# Designing a minibinder for a class I SAM-dependent methyltransferase

The target is a class I SAM-dependent methyltransferase from Streptomycetaceae, possibly a single domain of the protein.

Target sequence: MKTLDASPGMISRARHLHPTMRFAALDAPPASPCPDAGFDAVLLFAVLTCVPSDEAQHRLIAEVTRILKPGGILYVSDLLLQDDERNRHRYGRHADYCGSYGVFETGDGAVCRHHPREWFSTLLTGFQTIDTRTITVPTMNGHESTGIQILARKPASP

Starting binder: MLILLLRKDKDKGKITIRIYYFPPYAAELEAPTPEFKELLKEILKSQKQKDTFSEIIKLLFDL

The predicted pose of the binder on its target:
Amino acid sequence: MKTLDASPGMISRARHLHPTMRFAALDAPPASPCPDAGFDAVLLFAVLTCVPSDEAQHRLIAEVTRILKPGGILYVSDLLLQDDERNRHRYGRHADYCGSYGVFETGDGAVCRHHPREWFSTLLTGFQTIDTRTITVPTMNGHESTGIQILARKPASP
Amino acid sequence: MLILLLRKDKDKGKITIRIYYFPPYAAELEAPTPEFKELLKEILKSQKQKDTFSEIIKLLFDL
Repeated sequence: MKTLDASPGMISRARHLHPTMRFAALDAPPASPCPDAGFDAVLLFAVLTCVPSDEAQHRLIAEVTRILKPGGILYVSDLLLQDDERNRHRYGRHADYCGSYGVFETGDGAVCRHHPREWFSTLLTGFQTIDTRTITVPTMNGHESTGIQILARKPASP
Repeated sequence: MLILLLRKDKDKGKITIRIYYFPPYAAELEAPTPEFKELLKEILKSQKQKDTFSEIIKLLFDL
């Protein structure tokens, strides 16, 4: 997705605006572990749509829970089931292969997932939801996509 | 796909930002807080999610 390709421009802009800023570029996700309770916030932009499996999404959220400090912030921005005929057709077609409605294959062979709203309540049951918003984002070919934005907090330790 | 892991440093004036971008790009930045806020605003704008900026900042800094 071209809009998610901001990393090179973002790094260049950050270095220009903030010459004292330190960068460490990595070729692949680092082998360096994320420590327990090491972060104040985790922001996930279009991550769940790239992880079609329910089990893999639960494992991702368990990892997020582990690395967040008590009281830490989770932000999720991802895609909902779309209600147009084209999307209903491709969800239906791939349900026979993938076992879950909303999973589909793109033209380049990547497997993506759009979610019913209630899935996020299930997935994030360990978090305290602060705010939930539905957004509509126009696509480049004139269609609209419906997304969800969830802001949540990890409970403080007992 | 974009993942940000944010940590407020003990030096309260700085934020560490670990970035994962699918496919294999990753980076880590350390920024003074004002510069971090500007960067986050640009990231959210590039993801068409600028309206969420104020809420994230409020919660992250207990405002």

All structures and changes in binding described here are computed predictions, not experimental observations.

## Mutant 1: Y25N and D51E

Y25N with D51E is predicted to destabilize the complex greatly, so the starting design remains the incumbent. In the binder's third strand, Asn25 grazes target Ala25, where tyrosine had no lasting partner. In its second helix, the longer Glu51 loses the light contact that aspartate made with target Arg133. The binder repositions, and its third strand gives up backbone hydrogen bonds to target Arg22, Ala24 and Leu26, a plausible source of the cost.

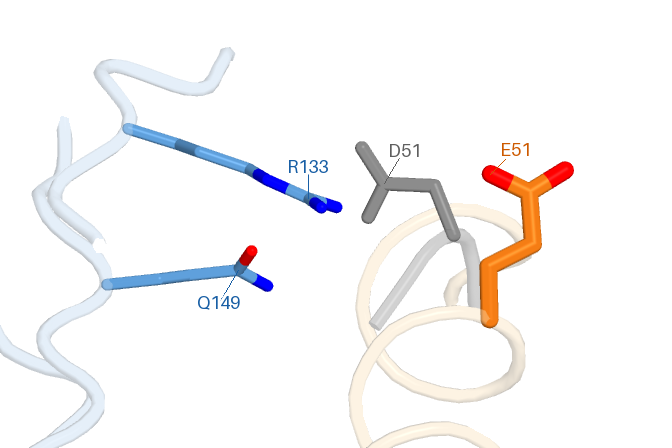
D51E near target Arg133 and Gln149, with the old side chain in gray, the new one in orange and target residues in blue. Only one of the repeated predictions is pictured each time, with dashes for its possible hydrogen bonds; some don't hold up in repeat predictions, and the text doesn't count them.

## Mutant 2: D51Y and L59M

Together, D51Y and L59M are expected to hurt badly, and neither is kept. Both lie in the binder's second helix. Leu59 rests against a hydrophobic patch of target Ile73, Ile130 and Leu151, which methionine fails to hold, while Tyr51 leaves target Arg133. As the binder moves, its Leu6 also loses its packing with target Ala41 and Leu43.

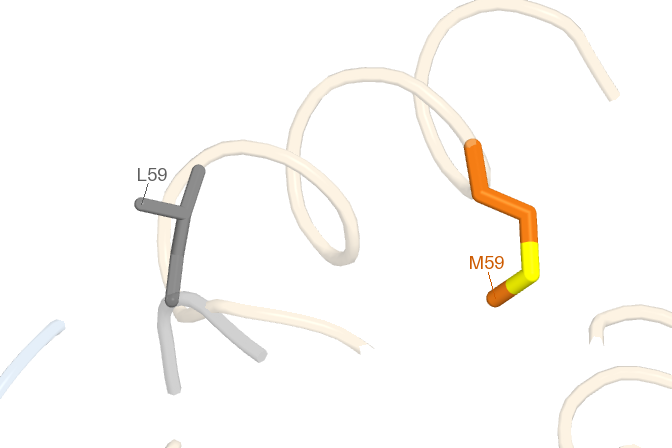
L59M, with the old binder superimposed on the new pose and no target residue near enough to draw.

## Mutant 3: P24G and L59E

The combination of P24G and L59E is predicted to stabilize the complex, and it becomes the incumbent. Binder Glu59 keeps leucine's contacts with target Ile73, Ile130 and Leu151, and adds a salt bridge and a backbone hydrogen bond with target Arg153. Glutamate suits a hydrophobic patch bordered by a positive charge: its methylene groups can cover the patch while its carboxylate reaches the arginine.

In a binder loop, Gly24 still brushes target Ala28 but loses proline's touch on Pro29. The new salt bridge is an attractive explanation, although added loop flexibility could also contribute.

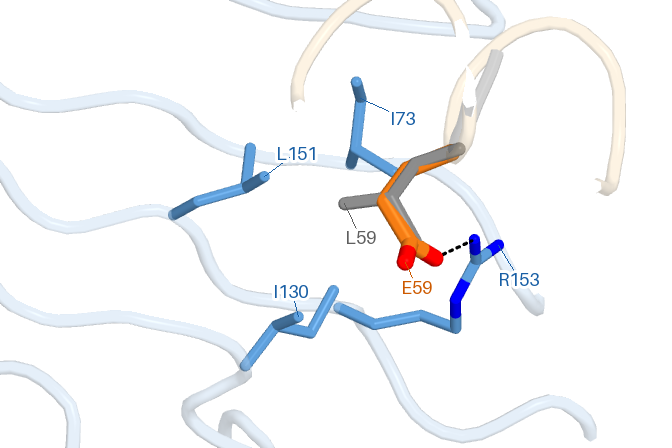
L59E among target Ile73, Ile130, Leu151 and Arg153.

## Mutant 4: K8N and E38D

K8N plus E38D is expected to hurt, and the incumbent stands. In the binder's first strand, Asn8 retains a backbone hydrogen bond to target Asp40 but loses lysine's packing against it. Removing a positive charge beside an aspartate may also be unfavorable. In the first helix, binder Asp38 meets target His18 just as glutamate did.

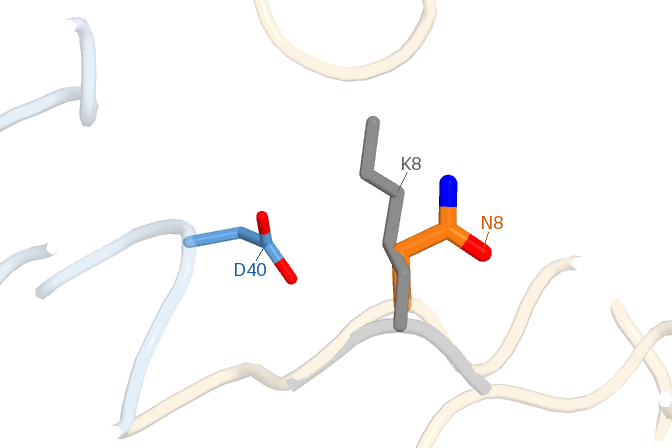
K8N beside target Asp40.

## Mutant 5: L4N and L40G

A large destabilization is predicted for L4N with L40G, and both are dropped. Binder Leu4, in the first strand, pairs its backbone with target Leu43 and lays its side chain against Leu43 and Phe45. Binder Leu40, in the first helix, only skims target Leu43. The mutant cannot be placed reliably, so its contacts are unknown. Asparagine is a poor match for a greasy surface and glycine tends to weaken helices, so either could be responsible.

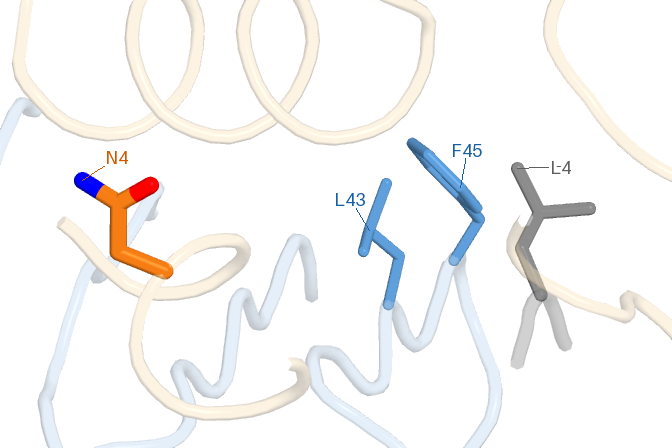
L4N near target Leu43 and Phe45, with the mutant superimposed on the incumbent's pose.

## Mutant 6: L6F and A27L

L6F and A27L are predicted to destabilize the complex and are not adopted. Binder Phe6 preserves leucine's backbone bonds to target Asp40 and Ala41 and its packing with Ala41 and Leu43, so the ring finds no new partner. In the third strand, binder Ala27 sits against target Phe23, whereas leucine makes only glancing contacts in that area. Binder Thr52 also parts from target Arg133 and Gln149. The extra bulk may fit poorly at either site.

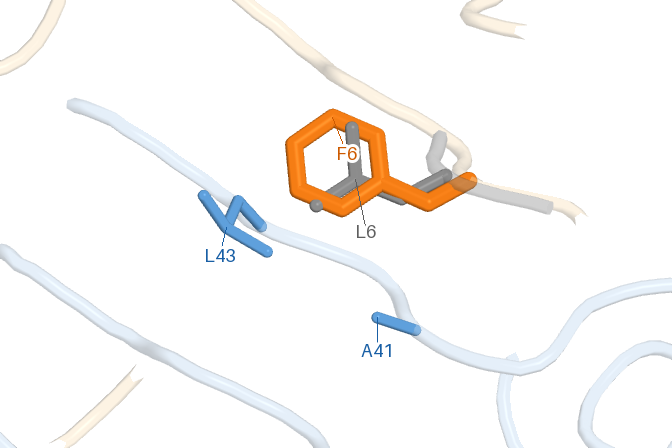
L6F beside target Ala41 and Leu43.

## Mutant 7: L4Y and L6V

Making L4Y and L6V together is expected to hurt, leaving the incumbent in place. Both first-strand positions keep their backbone hydrogen bonds. Binder Tyr4 contacts target Leu43 and Phe45 as leucine did, while the shorter Val6 holds target Ala41 but no longer reaches Leu43. That lost contact or the bulkier, more polar tyrosine might matter, but this mutant cannot separate them.

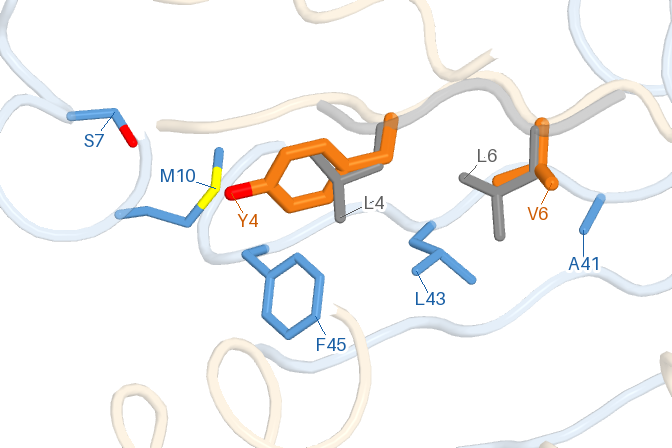
L4Y and L6V with target Ser7, Met10, Ala41, Leu43 and Phe45.

## Mutant 8: L29Y and P32S

The pair L29Y and P32S is predicted to destabilize the complex and is set aside. In the binder's third strand, Leu29 lies against target Ile11 and Phe23, and Pro32 against target Thr20. Neither replacement keeps a persistent contact. The binder settles differently, and its Lys8 loses its packing with target Asp40. Replacing a rigid proline may loosen this part of the binder.

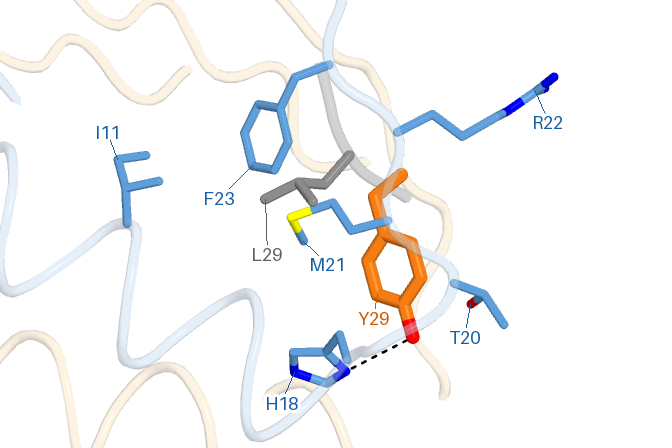
L29Y near target Ile11, Met21, Arg22 and Phe23.

## Mutant 9: E28K and I43T

E28K with I43T is expected to hurt severely, so the incumbent stays. Binder Glu28, in the third strand, shares a backbone hydrogen bond with target Ala24 and leans on Leu26. Binder Ile43, in the first helix, meets target Met10. The new lysine and threonine hold none of these contacts, and the binder changes position. Lysine could make the same backbone bond, so its loss probably reflects the rearrangement.

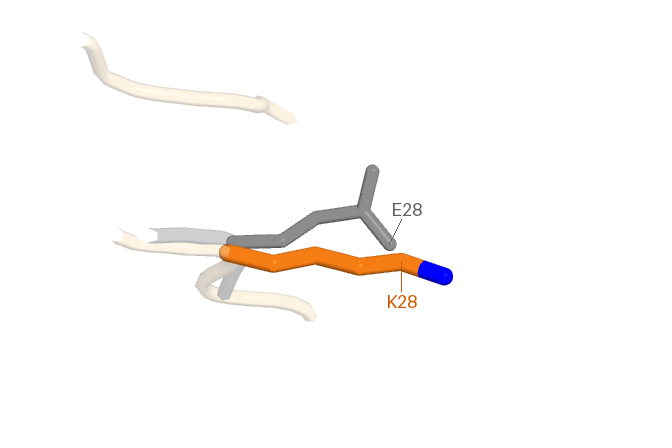
E28K, with the old binder overlaid on the new pose and no target residue within drawing range.

## Mutant 10: E30K and D51E

The prediction for E30K with D51E is a strongly destabilized complex, and neither is carried forward. Binder Glu30, in the third strand, forms a salt bridge with target Arg22. Lysine keeps only the backbone bond and brings a like charge toward the arginine. In this incumbent, binder Asp51 makes a salt bridge and a backbone hydrogen bond with target Arg133, which Glu51 merely grazes. Glutamate has the same charge, so side-chain length appears to matter here.

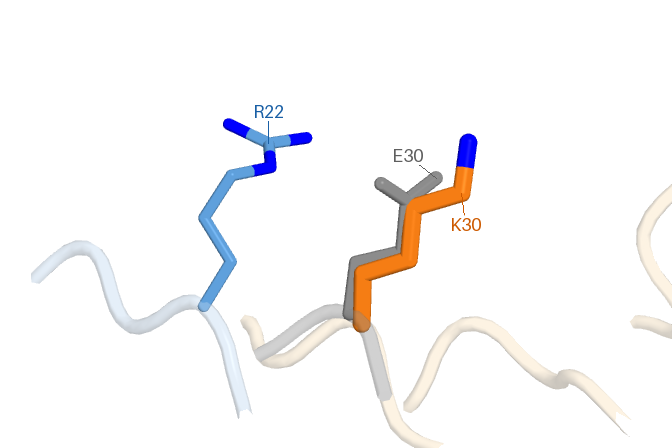
E30K beside target Arg22.

## Mutant 11: M1F and I19L

M1F and I19L are expected to hurt considerably, and the incumbent is unchanged. At the binder's N-terminus, phenylalanine touches target Val47 and Cys50, as methionine did. In the second strand, binder Leu19 loses isoleucine's contact with target Ile11, and binder Tyr25 leaves target Pro8. These modest changes do not readily explain so large a penalty.

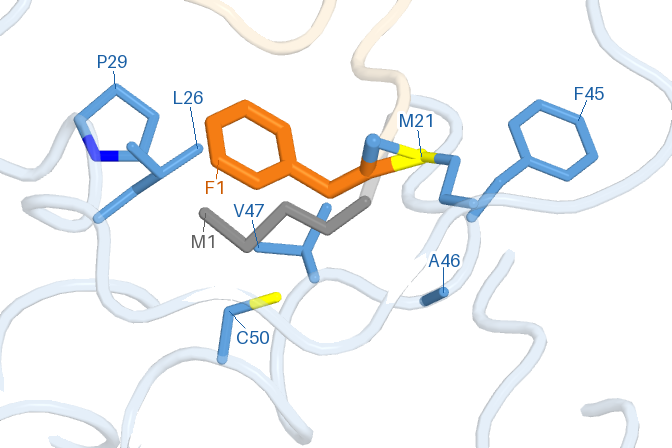
M1F near target Phe45, Ala46, Val47 and Cys50.

## Mutant 12: L6W and R18D

Combining L6W with R18D is predicted to destabilize the complex sharply, and both are discarded. No dependable binding arrangement emerges. Tryptophan may be too large for binder position 6, which faces target Ala41 and Leu43. In the second strand, binder Arg18 lies along target Leu26 and hydrogen-bonds to the backbone of Pro33, and a short, negative aspartate is unlikely to do the same.

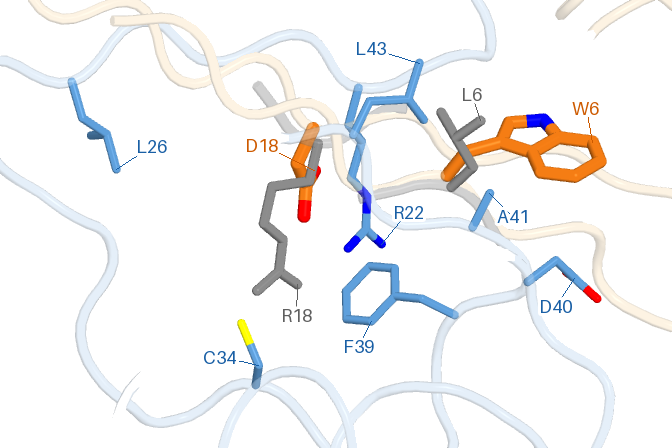
L6W and R18D with target residues including Leu26, Cys34, Ala41 and Leu43.

## Mutant 13: L6Q and D51P

L6Q plus D51P is expected to hurt greatly and does not replace the incumbent. Its placement on the target is too uncertain to read contacts from. Glutamine puts a polar amide where binder Leu6 meets target Ala41 and Leu43. Proline lacks both the charge that binder Asp51 offers target Arg133 and a backbone NH, so it could disturb the second helix's attachment.

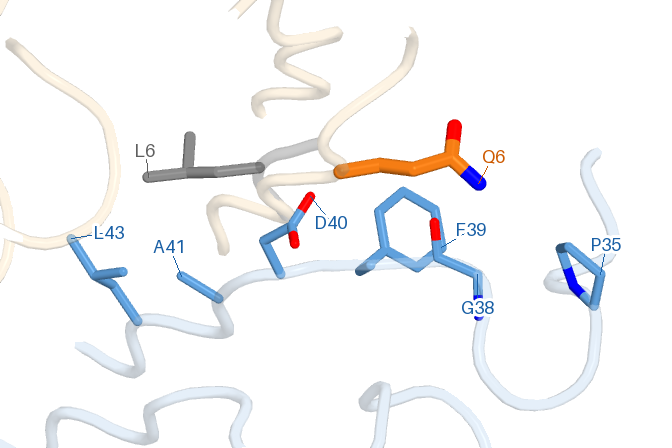
L6Q near target Asp40, Ala41 and Leu43, with the mutant overlaid on the incumbent's pose.

## Mutant 14: L6V and L29Y

L6V with L29Y is expected to help, and this mutant becomes the incumbent, retaining P24G and L59E. Binder Val6 keeps the backbone bonds to target Asp40 and Ala41 and the packing with Ala41, but gives up Leu43. Binder Tyr29 lets go of target Ile11 and Phe23, and binder Thr52 loses target Arg133.

These losses do not explain the gain, though valine's preference for β-strands may play a part. Each substitution appeared earlier in a pair predicted to hurt, which casts suspicion on their former partners, L4Y and P32S. A poor result for a pair need not condemn both members.

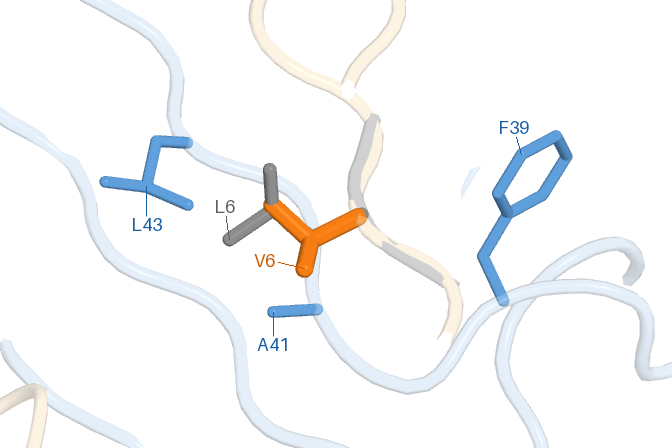
L6V near target Phe39, Ala41 and Leu43, with the old binder superimposed on the new pose.

## Mutant 15: R7K and Y20L

R7K and Y20L are predicted to destabilize the complex substantially, so neither is retained. In the first strand, binder Lys7 skims target Gly38, Phe39 and Asp40, just as arginine did. In the second, binder Leu20 loses tyrosine's faint contact with target Ser32. The more telling loss is elsewhere: binder Asp51 drops its salt bridge with target Arg133 and its hydrogen bond to Gln149, suggesting an indirect effect.

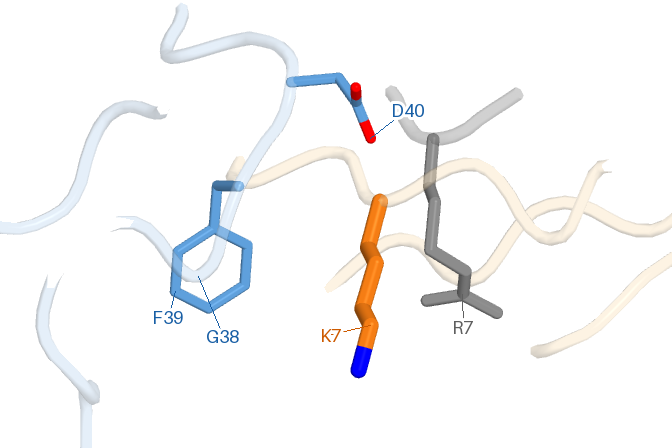
R7K beside target Gly38, Phe39 and Asp40.

## Mutant 16: L4F and L40I

Heavy destabilization is predicted for L4F with L40I, and the incumbent holds. Binder Phe4 keeps leucine's contacts with target Leu43 and Phe45, while binder Ile40 loses a marginal touch on Leu43. The binder realigns, bringing its Phe53 against target Tyr75, Arg133 and Gln149. Meanwhile, binder Gln49 loses target Phe45 and Ser77, and binder Asp51 its backbone bond to target Arg133. The new aromatic packing apparently cannot compensate.

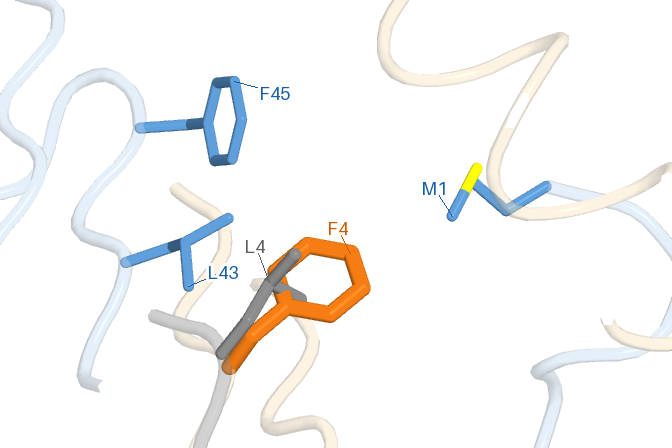
L4F near target Met1, Leu43 and Phe45, with the old binder overlaid on the new pose.

## Mutant 17: M1I and V6L

M1I, paired with the reversion V6L, is expected to hurt markedly, and both are rejected. Binder Ile1 still meets target Val47 and Cys50, and binder Leu6 regains target Leu43. Yet the binder sits differently: its Asp51 loses the salt bridge to target Arg133 and the hydrogen bond to Gln149, and its Glu59 loses the backbone bond to target Arg153. Leu6 was tolerated in earlier incumbents, so the branched Ile1 may share responsibility.

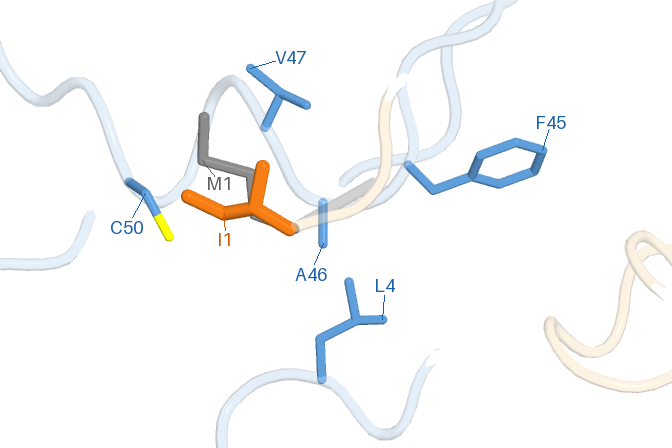
M1I near target Phe45, Val47 and Cys50, with the old binder superimposed on the new pose.

## Mutant 18: R18Q and Y20V

Together, R18Q and Y20V are predicted to destabilize the complex greatly, and the incumbent remains. In the second strand, binder Gln18 trades arginine's light contacts with target Pro33 and Cys34 for others with Leu26, Pro30 and Ala31. Binder Val20 no longer reaches target Ser32. As the binder moves, its Leu5 leaves target Ile67 and its Glu55 loses a salt bridge with target Arg133. Positions 18 and 20 may therefore help orient the binder despite hardly touching the target.

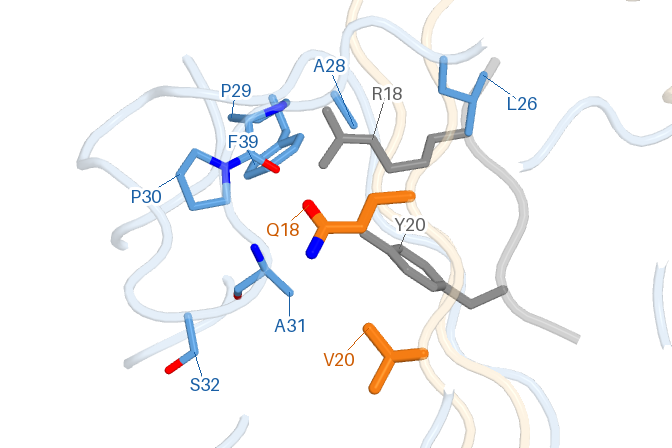
R18Q and Y20V with target Leu26, Pro30, Ala31, Ser32 and Phe39 among the nearby residues.

## Mutant 19: L4I and E55L

L4I with E55L is expected to hurt and is not taken up. Binder Ile4 keeps the backbone bond to target Leu43, but its side chain contacts only Phe45. In the second helix, binder Leu55 still lies against target Asp131 and Leu151. It removes glutamate's like-charge encounter with Asp131, but also the salt bridge to target Arg133. New hydrophobic contacts elsewhere, including binder Ile56 with target Leu151, seem insufficient to offset the losses.

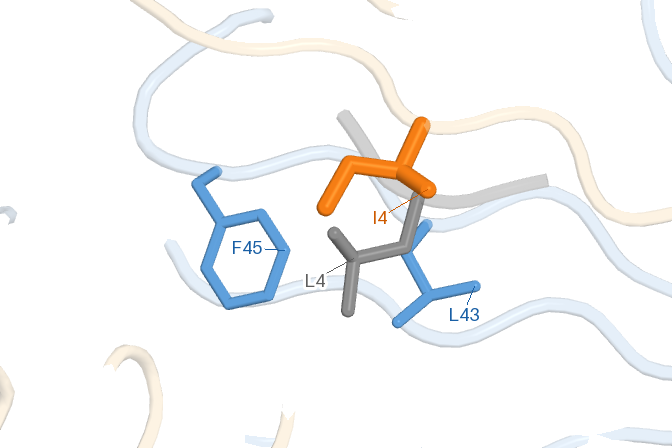
L4I beside target Leu43 and Phe45.

## The final design

The best design overall is mutant 14, carrying L6V, P24G, L29Y and L59E. Its interface is modelled with confidence, and it is predicted to form a much more stable complex than the starting binder.

Final binder: MLILLVRKDKDKGKITIRIYYFPGYAAEYEAPTPEFKELLKEILKSQKQKDTFSEIIKELFDL

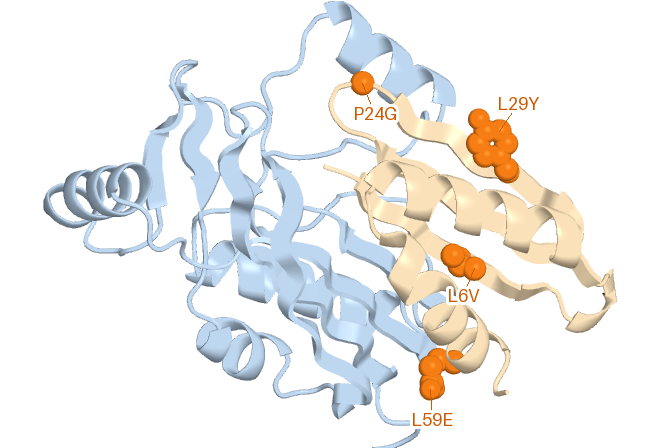
The final complex, with the target in pale blue, the binder in pale orange and side chains that differ from the start as orange spheres.

## What this target wants from a binder

The predictions favor a first strand that pairs its backbone with target Asp40, Ala41, Leu43 and Phe45 and presents hydrophobic side chains. Binder Met1 meets target Val47 and Cys50, while binder Leu2, Ile3, Leu4 and Leu5 cover the surface around target Phe39, Val42 to Phe45, and Ile67. Leucine is preferred at binder position 4, a compact aliphatic residue such as valine at 6, and lysine at 8, beside target Asp40.

They also favor a second helix that combines packing with acidic side chains. Binder Asp51 and Glu55 pair with target Arg133, and binder Glu59 spans target Ile73, Ile130 and Leu151 to reach Arg153. Binder Gln49 hydrogen-bonds to target Tyr75, Ser77 and Gln149, and binder Thr52 and Ile56 rest against target Tyr75.

The predictions argue against aromatic or polar residues at binder positions 4 and 6, against replacing Met1 or Asp51, and against treating lightly engaged positions such as 18 and 20 as free to change. Because every mutant carries a pair of substitutions, these preferences are inferences rather than isolated effects.